The starting design is a helical minibinder of 92 residues, set against a Rap1a immunity protein domain-containing protein from Methylocystis echinoides.

Target sequence: MVTRRRSSLAFALATALILCSGEAFSEDVFNGNRMYNLCTTGKSNPAVKSHATTYVSGVLNTLQLVQSSKSFPKLVCLPDGVTYEQAVDIFCKYLEQNPEQRSKNSAILIVASLARAFPCPN

Starting binder: SLEEEIDEVDEIMDEIIEKLKKEKEGEKIMKKFAEDANNSPEILDELLDYLKENYPDDPKTQKAVKMIEDNPYLFQLVQLKMIGIGILIVYN

The predicted pose of the binder on its target:
Amino acid sequence: MVTRRRSSLAFALATALILCSGEAFSEDVFNGNRMYNLCTTGKSNPAVKSHATTYVSGVLNTLQLVQSSKSFPKLVCLPDGVTYEQAVDIFCKYLEQNPEQRSKNSAILIVASLARAFPCPN
Amino acid sequence: SLEEEIDEVDEIMDEIIEKLKKEKEGEKIMKKFAEDANNSPEILDELLDYLKENYPDDPKTQKAVKMIEDNPYLFQLVQLKMIGIGILIVYN
Repeated sequence: MVTRRRSSLAFALATALILCSGEAFSEDVFNGNRMYNLCTTGKSNPAVKSHATTYVSGVLNTLQLVQSSKSFPKLVCLPDGVTYEQAVDIFCKYLEQNPEQRSKNSAILIVASLARAFPCPN
Repeated sequence: SLEEEIDEVDEIMDEIIEKLKKEKEGEKIMKKFAEDANNSPEILDELLDYLKENYPDDPKTQKAVKMIEDNPYLFQLVQLKMIGIGILIVYN
């Protein structure tokens, strides 16, 4: 006698948690301002630098997976020898040079900066 | 099959993208996918409405619009595709 009411209770609790947190989502979107703070703080704090590097690495690993699909355009083509630390340096320099872009989504800015640095051949 | 539908929509969307690059308003909508990526579902709705209004007599385009509207997996795939296209247009 398994009923769907147990699933309904779990769904209701999950829905309530989402509603409680959703009110702040737009200000909590991880944007270029937050990443720029990681870039600058990370110059003197290795833990912060490691956090920024891990975030950038996650975005790039996901992009490489997604762009292996024929349906997704190839945006970033990393040459052999490019490290994630180098990619972070490129991204942080882009944020430094483009303060007007910092309010944009951080994943977009990571991909955009690296697509400009390492475009894919046709 | 779903795989066949994905291939068909993807091919038609590539043709549509090349047309939209040559149109001021079409290109503007495509740029929004990168510039306002957090709202990309609403921007895809805007793109589909644009295609309905500006390509009413193109049966391939209208077929793709209907397939995308009717199938949430196709909607999400095209949404992701258009974010990538928007990045190329804005940041290349």

The binder sits mainly on its fifth helix. From there, L80 rests against target V66 and F72, K81 hydrogen-bonds to the backbone of target S71, and I85, I87 and L88 cover a patch made of target P73, L75, I108 and V111. On the same helix, Y91 meets target A112 and hydrogen-bonds to target Q101 and K104. Elsewhere, binder D10, A37 and N38 reach target S71, I108 and N105, respectively.

Nothing here is measured in a lab: every structure and every effect is a computed prediction. Each step edits the template, meaning the best design so far, and is compared with it.

Step 1, K81S, is predicted to weaken binding. The lysine on helix 5 reaches the backbone of target S71, and with serine the binder has no reliable placement. Serine is probably too short to make that hydrogen bond. The template keeps K81.

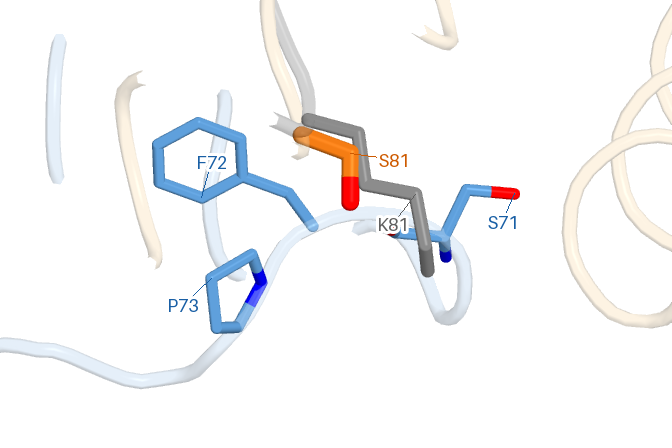
K81S laid onto the template's pose near target S71, F72 and P73, with the old side chain gray, the new one orange and target residues blue. Dashes in these pictures mark polar contacts in a single prediction; the text counts only contacts that most of the models share.

Step 2 makes Y91F, and predicted binding is essentially unchanged. Removing the hydroxyl removes the hydrogen bonds to target Q101 and K104, but the binder shifts and the ring settles against target K104, I108 and A112. This suggests that ring packing can make up for those bonds. The template stays as it is.

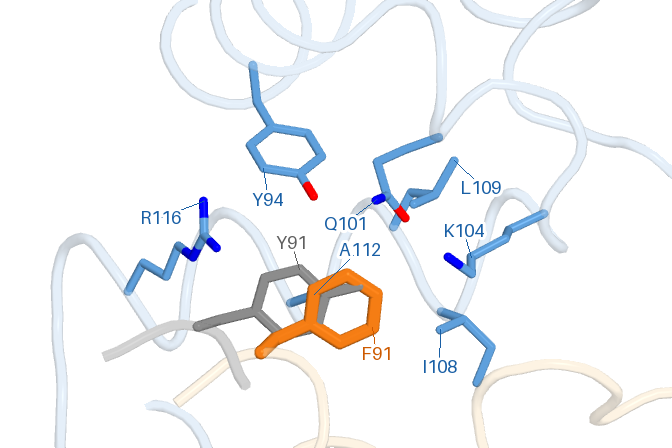
Y91F with target Q101, K104, I108 and A112.

In step 3, N38T+I83A is predicted to impair binding. In the template, the binder's loop residue N38 hydrogen-bonds to target N105, while I83 on helix 5 grazes target I108. Both replacements shorten the reach, and the variant cannot be placed with confidence. Either edit could be responsible, and both are dropped.

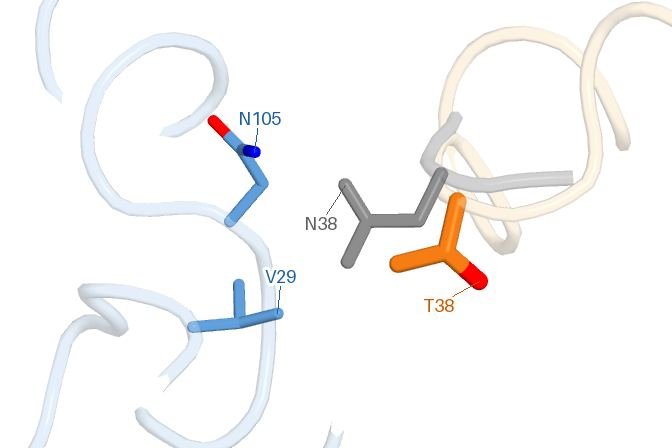
N38T laid onto the template's pose near target V29 and N105.

Y91D, in step 4, is predicted to weaken binding. Aspartate can accept hydrogen bonds, but it is short, charged and has no ring to lay on target A112, and no dependable pose emerges. Beside step 2, this suggests that binder position 91 needs a broad packing surface more than a polar tip. Y91 stays.

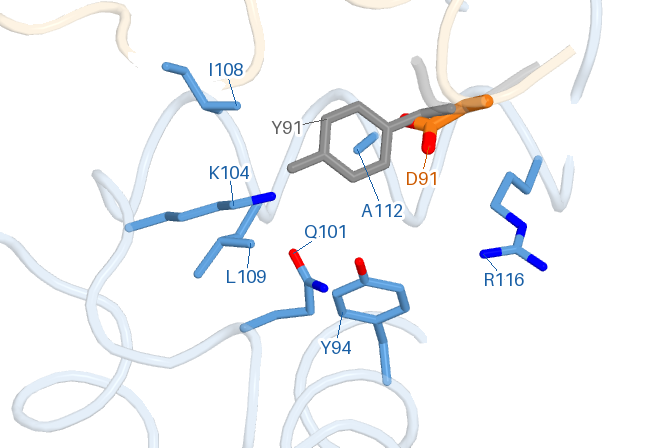
Y91D among target Y94, Q101, K104 and A112.

Step 5 combines A34H+L88Y, which is predicted to impair binding. Binder A34, on helix 2, only brushes target I108, whereas L88 lies against target P73 and L75. With polar rings at both positions, the pose becomes uncertain. Crowding or burial of a polar group could explain this, but the effects cannot be separated, and neither edit is kept.

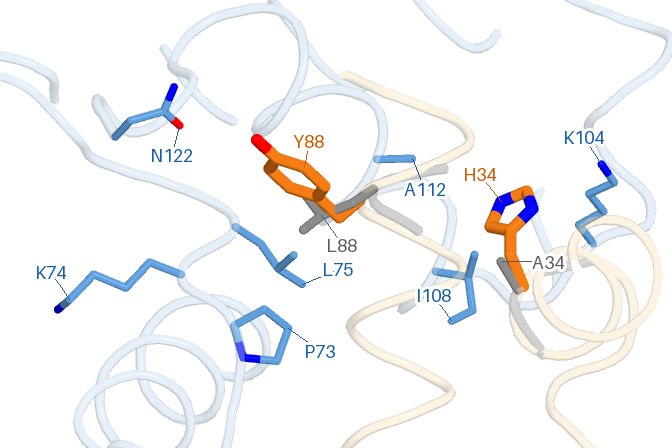
A34H+L88Y laid onto the template's pose near target P73, L75, K104 and I108.

Step 6, A34F, is predicted to improve binding. Where alanine hardly reaches target I108, phenylalanine lies against target K104, I108 and A112, apparently filling vacant space with nonpolar surface. The backbone of binder E35 gains a hydrogen bond to target K104, and binder N38 now bonds to the backbone of target S103 and N105. Binder Y91 gives up its bonds to target Q101 and K104, another sign that they are dispensable. F34 enters the template.

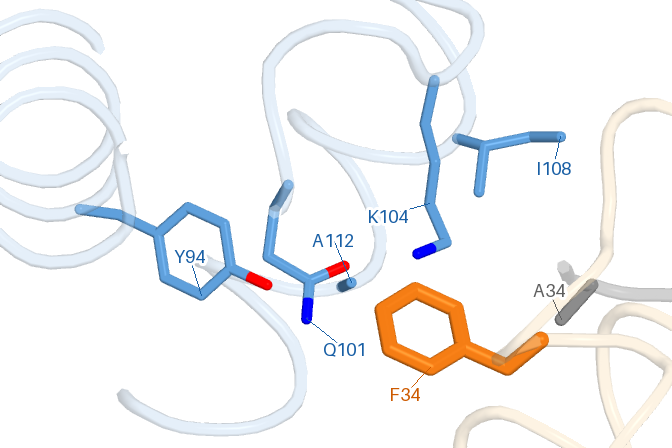
A34F with target Q101, K104, I108 and A112.

In step 7, G84F is predicted to strengthen binding. Glycine on helix 5 makes only glancing contact with target P73 and L75. The new ring fits among target L63, V66, F72, P73 and L75, a hydrophobic pocket well suited to it, and replacing glycine may also steady the helix. The binder shifts, bringing its I87 against target L75 and losing the backbone bond from its E35 to target K104. F84 is carried forward.

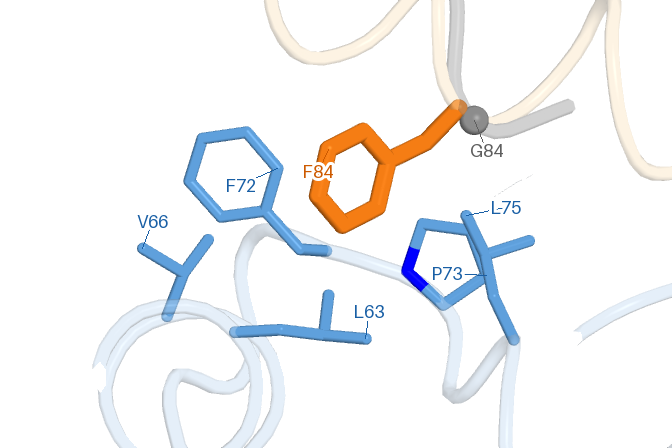
G84F with target L63, V66, F72, P73 and L75.

Step 8, L48A+L88F, is predicted to weaken binding greatly. Binder L88 rests on target L75, while L48 on helix 3 has no lasting target contact, and the variant has no trustworthy pose. A ring at position 88 may fit poorly, as in step 5, or trimming L48 may loosen the binder's core. Since neither ring is tested alone, the cause remains open. Both edits are discarded.

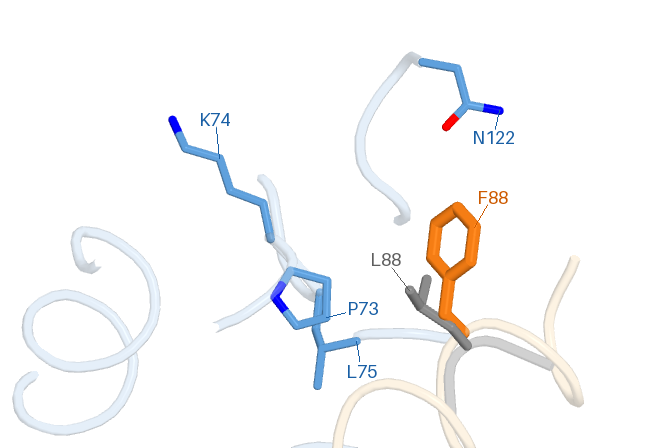
L88F laid onto the template's pose near target P73, K74 and L75.

With E35A+A37Y in step 9, the prediction is for severely impaired binding. Binder E35, on helix 2, lightly touches target K104, and A37 in the following loop sits against target I108. The variant finds no clear placement. Tyrosine may be too large for the alanine's space, or the negative charge near the target lysine may matter. The template is unchanged.

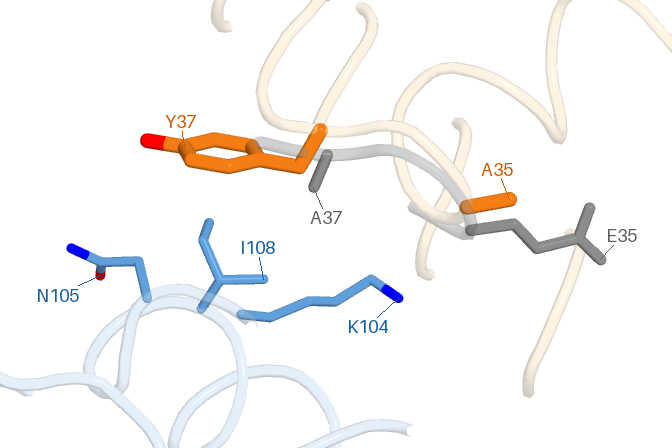
E35A+A37Y near target K104, N105 and I108.

Step 10 reverses a charge with E42R and is predicted to weaken binding sharply. Binder E42 lies on helix 3 with no persistent target contact, yet the arginine variant cannot be docked convincingly. The contacts do not explain this result. E42 stays.

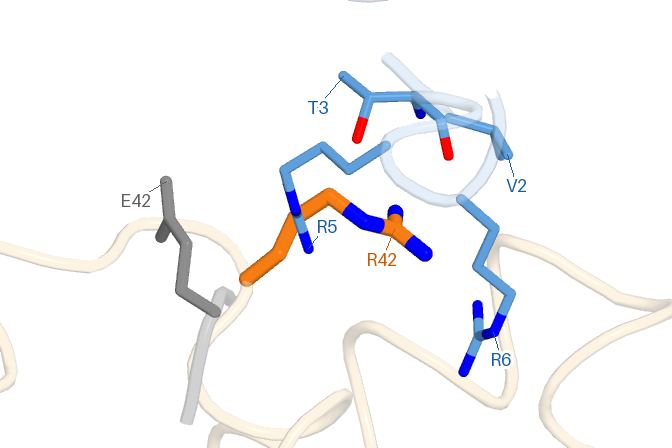
E42R laid onto the template's pose near target V2, T3, R5 and R6.

F84L, in step 11, is predicted to impair binding. Leucine still meets target F72, P73 and L75 but no longer reaches L63 and V66. The binder shifts and its L77 leaves target F72, although it gains contacts with target K104, V111 and A112. Together with step 7, this suggests that the pocket needs a side chain large enough to fill it. F84 is retained.

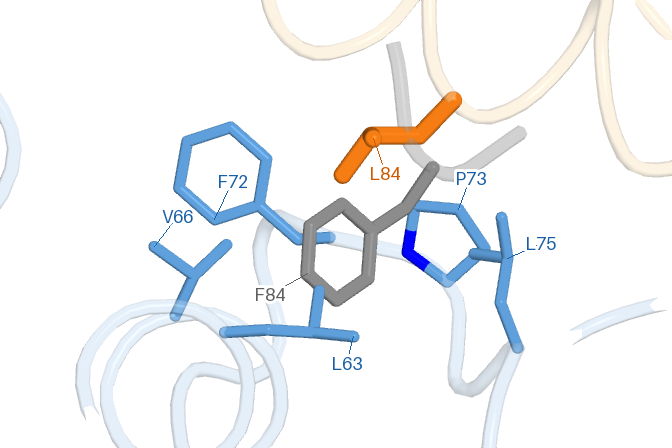
F84L with target L63, V66, F72, P73 and L75.

Step 12, I85W+L88K, is predicted to strengthen binding. On helix 5, tryptophan takes over isoleucine's contact with target P73. Lysine keeps leucine's contact with target L75, adds P73, and hydrogen-bonds to the backbone of target K74: its carbon chain can pack while its amino group serves as a donor. The binder shifts, its I87 and Y91 gain target V111 and A112, and the E35 backbone bond to target K104 returns. This step alone cannot divide the credit, and both edits join the template.

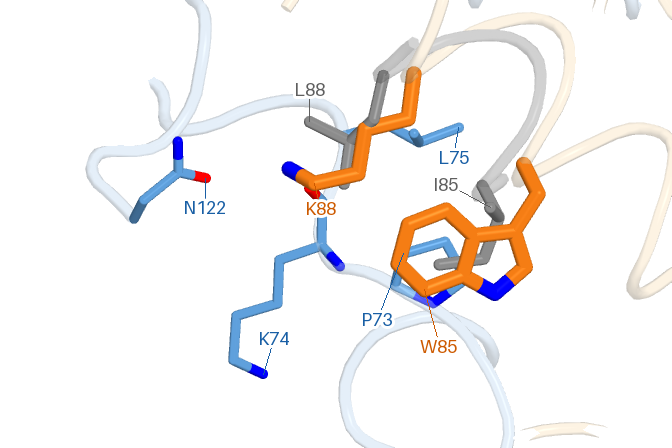
I85W+L88K with target P73, K74 and L75.

In step 13, E15K+L77K is predicted to impair binding greatly. Binder position 15, on helix 1, makes no sustained target contact either way, and position 77, on helix 5, only skims target F72 as leucine or lysine. Binder K81 gains packing on target S71, but D10 loses its hydrogen bond and packing there, and F34 leaves target Q101. The harm seems indirect, perhaps from the added positive charge. Neither edit is kept.

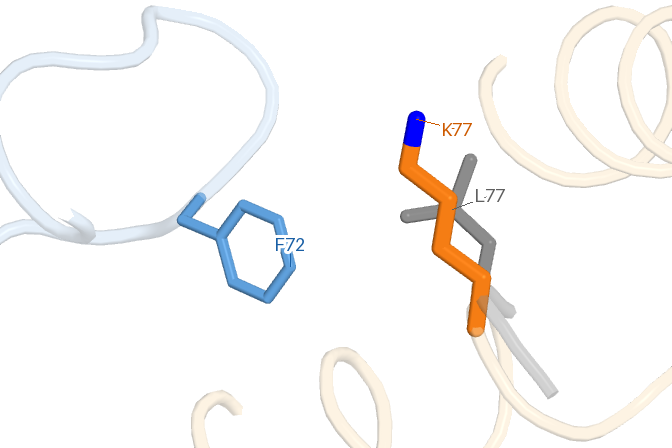
L77K beside target F72.

Step 14 restores isoleucine with W85I, which is predicted to weaken binding. Both side chains lie on target P73, but with isoleucine, binder I87 loses target V111. Because K88 is still present, this isolates a contribution from tryptophan, plausibly because its broad face stacks well on proline. It does not establish what K88 adds. The template keeps W85.

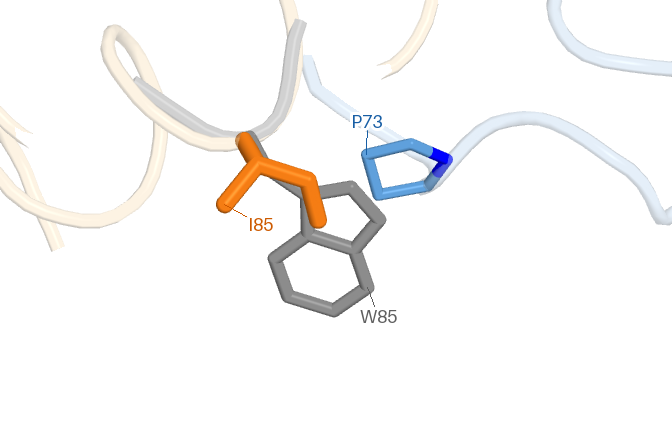
W85I beside target P73.

Step 15, N92L, is predicted to weaken binding substantially. The binder's terminal asparagine hydrogen-bonds to the backbone of target A115 and touches P119. Leucine cannot make that side-chain bond and lies against target A115 and R116 instead. The pose moves, and although binder Y91 gains hydrogen bonds to target Q101 and R116, binder F34 loses target Q101, K104 and I108. The asparagine may therefore help hold the whole interface in register, and it stays.

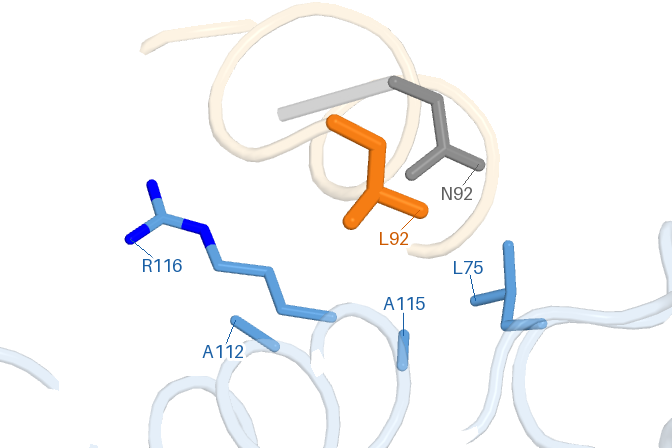
N92L near target A112, A115 and R116, with the old binder laid onto the new pose.

For Y91P in step 16, the prediction is a severe weakening of binding. In the current template, binder Y91 hydrogen-bonds to target Y94 and lies against Y94, A112 and R116. With proline, no pose is reliable. Proline removes the aromatic ring and lacks the backbone NH that a helix uses, so both packing and the end of helix 5 probably suffer. The edit is dropped.

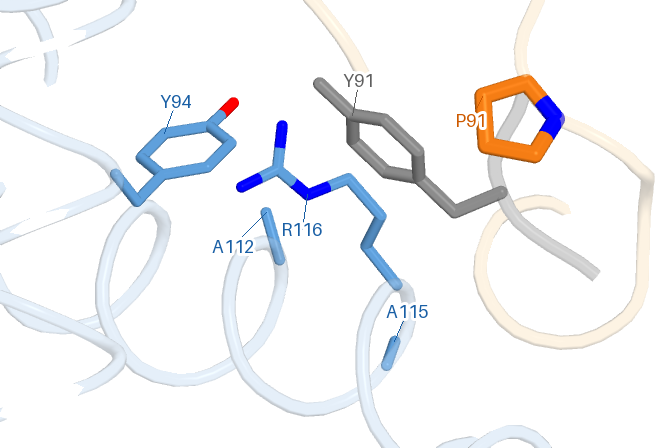
Y91P laid onto the template's pose near target Y94, A112 and R116.

Step 17, L80I, leaves predicted binding about level. Either isomer on helix 5 contacts target F72, so the exact branching seems unimportant. Binder F34, E35 and A37 lose contacts with target Q101, K104 and I108, respectively, at no evident cost. L80 remains in the template.

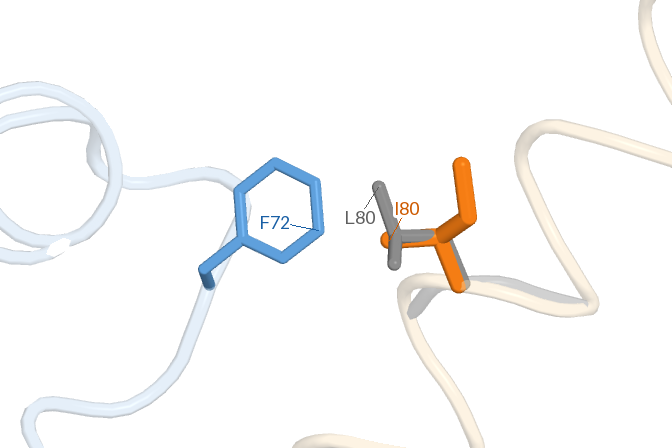
L80I beside target F72, with the old binder laid onto the new pose.

D10N, in step 18, is predicted to have little effect on binding. On helix 1, asparagine preserves both the hydrogen bond and the packing that aspartate makes with target S71, though binder I83 slips away from target I108. This contact appears to need a polar group but not a charge. The template keeps D10.

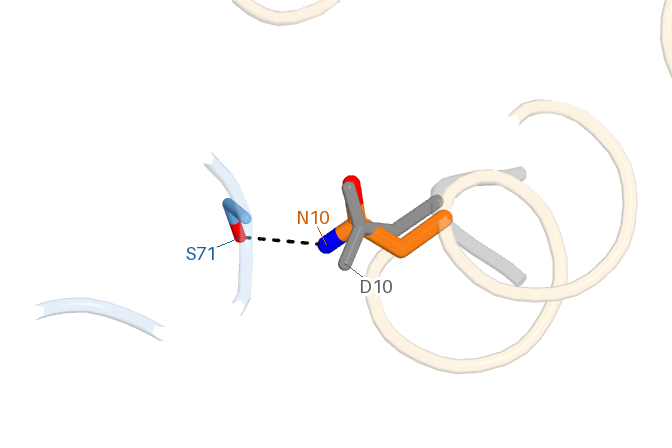
D10N beside target S71.

In step 19, D70E+L77K is predicted to impair binding. Binder position 70, on helix 4, has no regular target contact before or after. K77 trades leucine's faint contact with target F72 for packing on target S7 and F11 and a hydrogen bond to the S7 backbone. The binder also gains bonds to target S103 and K104, but its D10 again loses target S71 and its F34 loses target Q101. The same losses in step 13 cast suspicion on L77K, although it is never tested alone. Both edits are set aside.

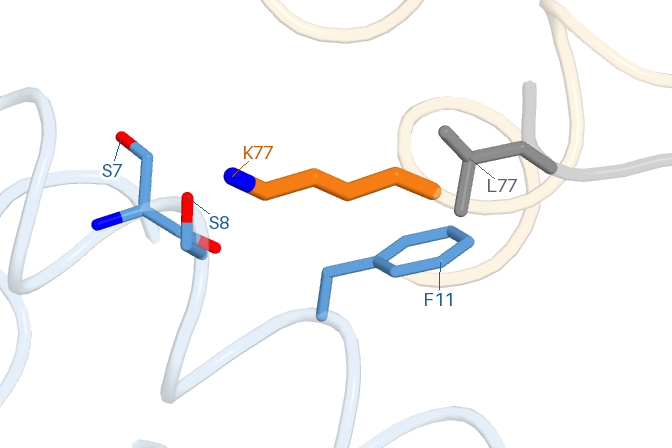
L77K near target S7, S8 and F11, with the old binder laid onto the new pose.

The best design overall is the template from step 12, carrying A34F+G84F+I85W+L88K. Its interface is modelled with confidence, and it is predicted to bind far better than the starting design.

Final binder: SLEEEIDEVDEIMDEIIEKLKKEKEGEKIMKKFFEDANNSPEILDELLDYLKENYPDDPKTQKAVKMIEDNPYLFQLVQLKMIFWGIKIVYN

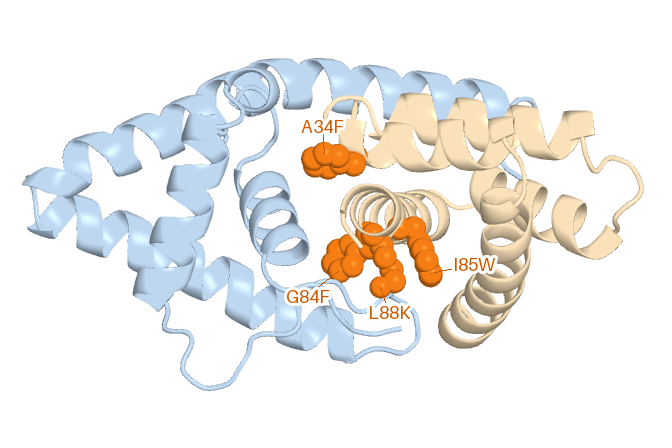
The whole final complex, with the target pale blue, the binder pale orange and the side chains that differ from the start as orange spheres.

For this target, the predictions favor large aromatic side chains on its nonpolar patches. Binder F84 fills the pocket lined by target L63, V66, F72, P73 and L75, binder F34 covers target K104, I108 and A112, and binder W85 lies on target P73. A ring also suits binder position 91, near target A112, while position 80 accepts leucine or isoleucine against target F72.

Around this packing, the predictions favor polar groups that reach the target's backbone: binder K81 to target S71, N92 to target A115 and, with less direct evidence, N38 to target S103 and N105 and K88 to target K74. Aspartate or asparagine serves at binder position 10.

They disfavor smaller side chains at binder positions 34, 81, 84 and 85, aspartate or proline at 91, leucine at 92 and arginine at 42. Rings at 37 or 88 and lysine at 77 also call for caution, though each is seen only alongside another edit.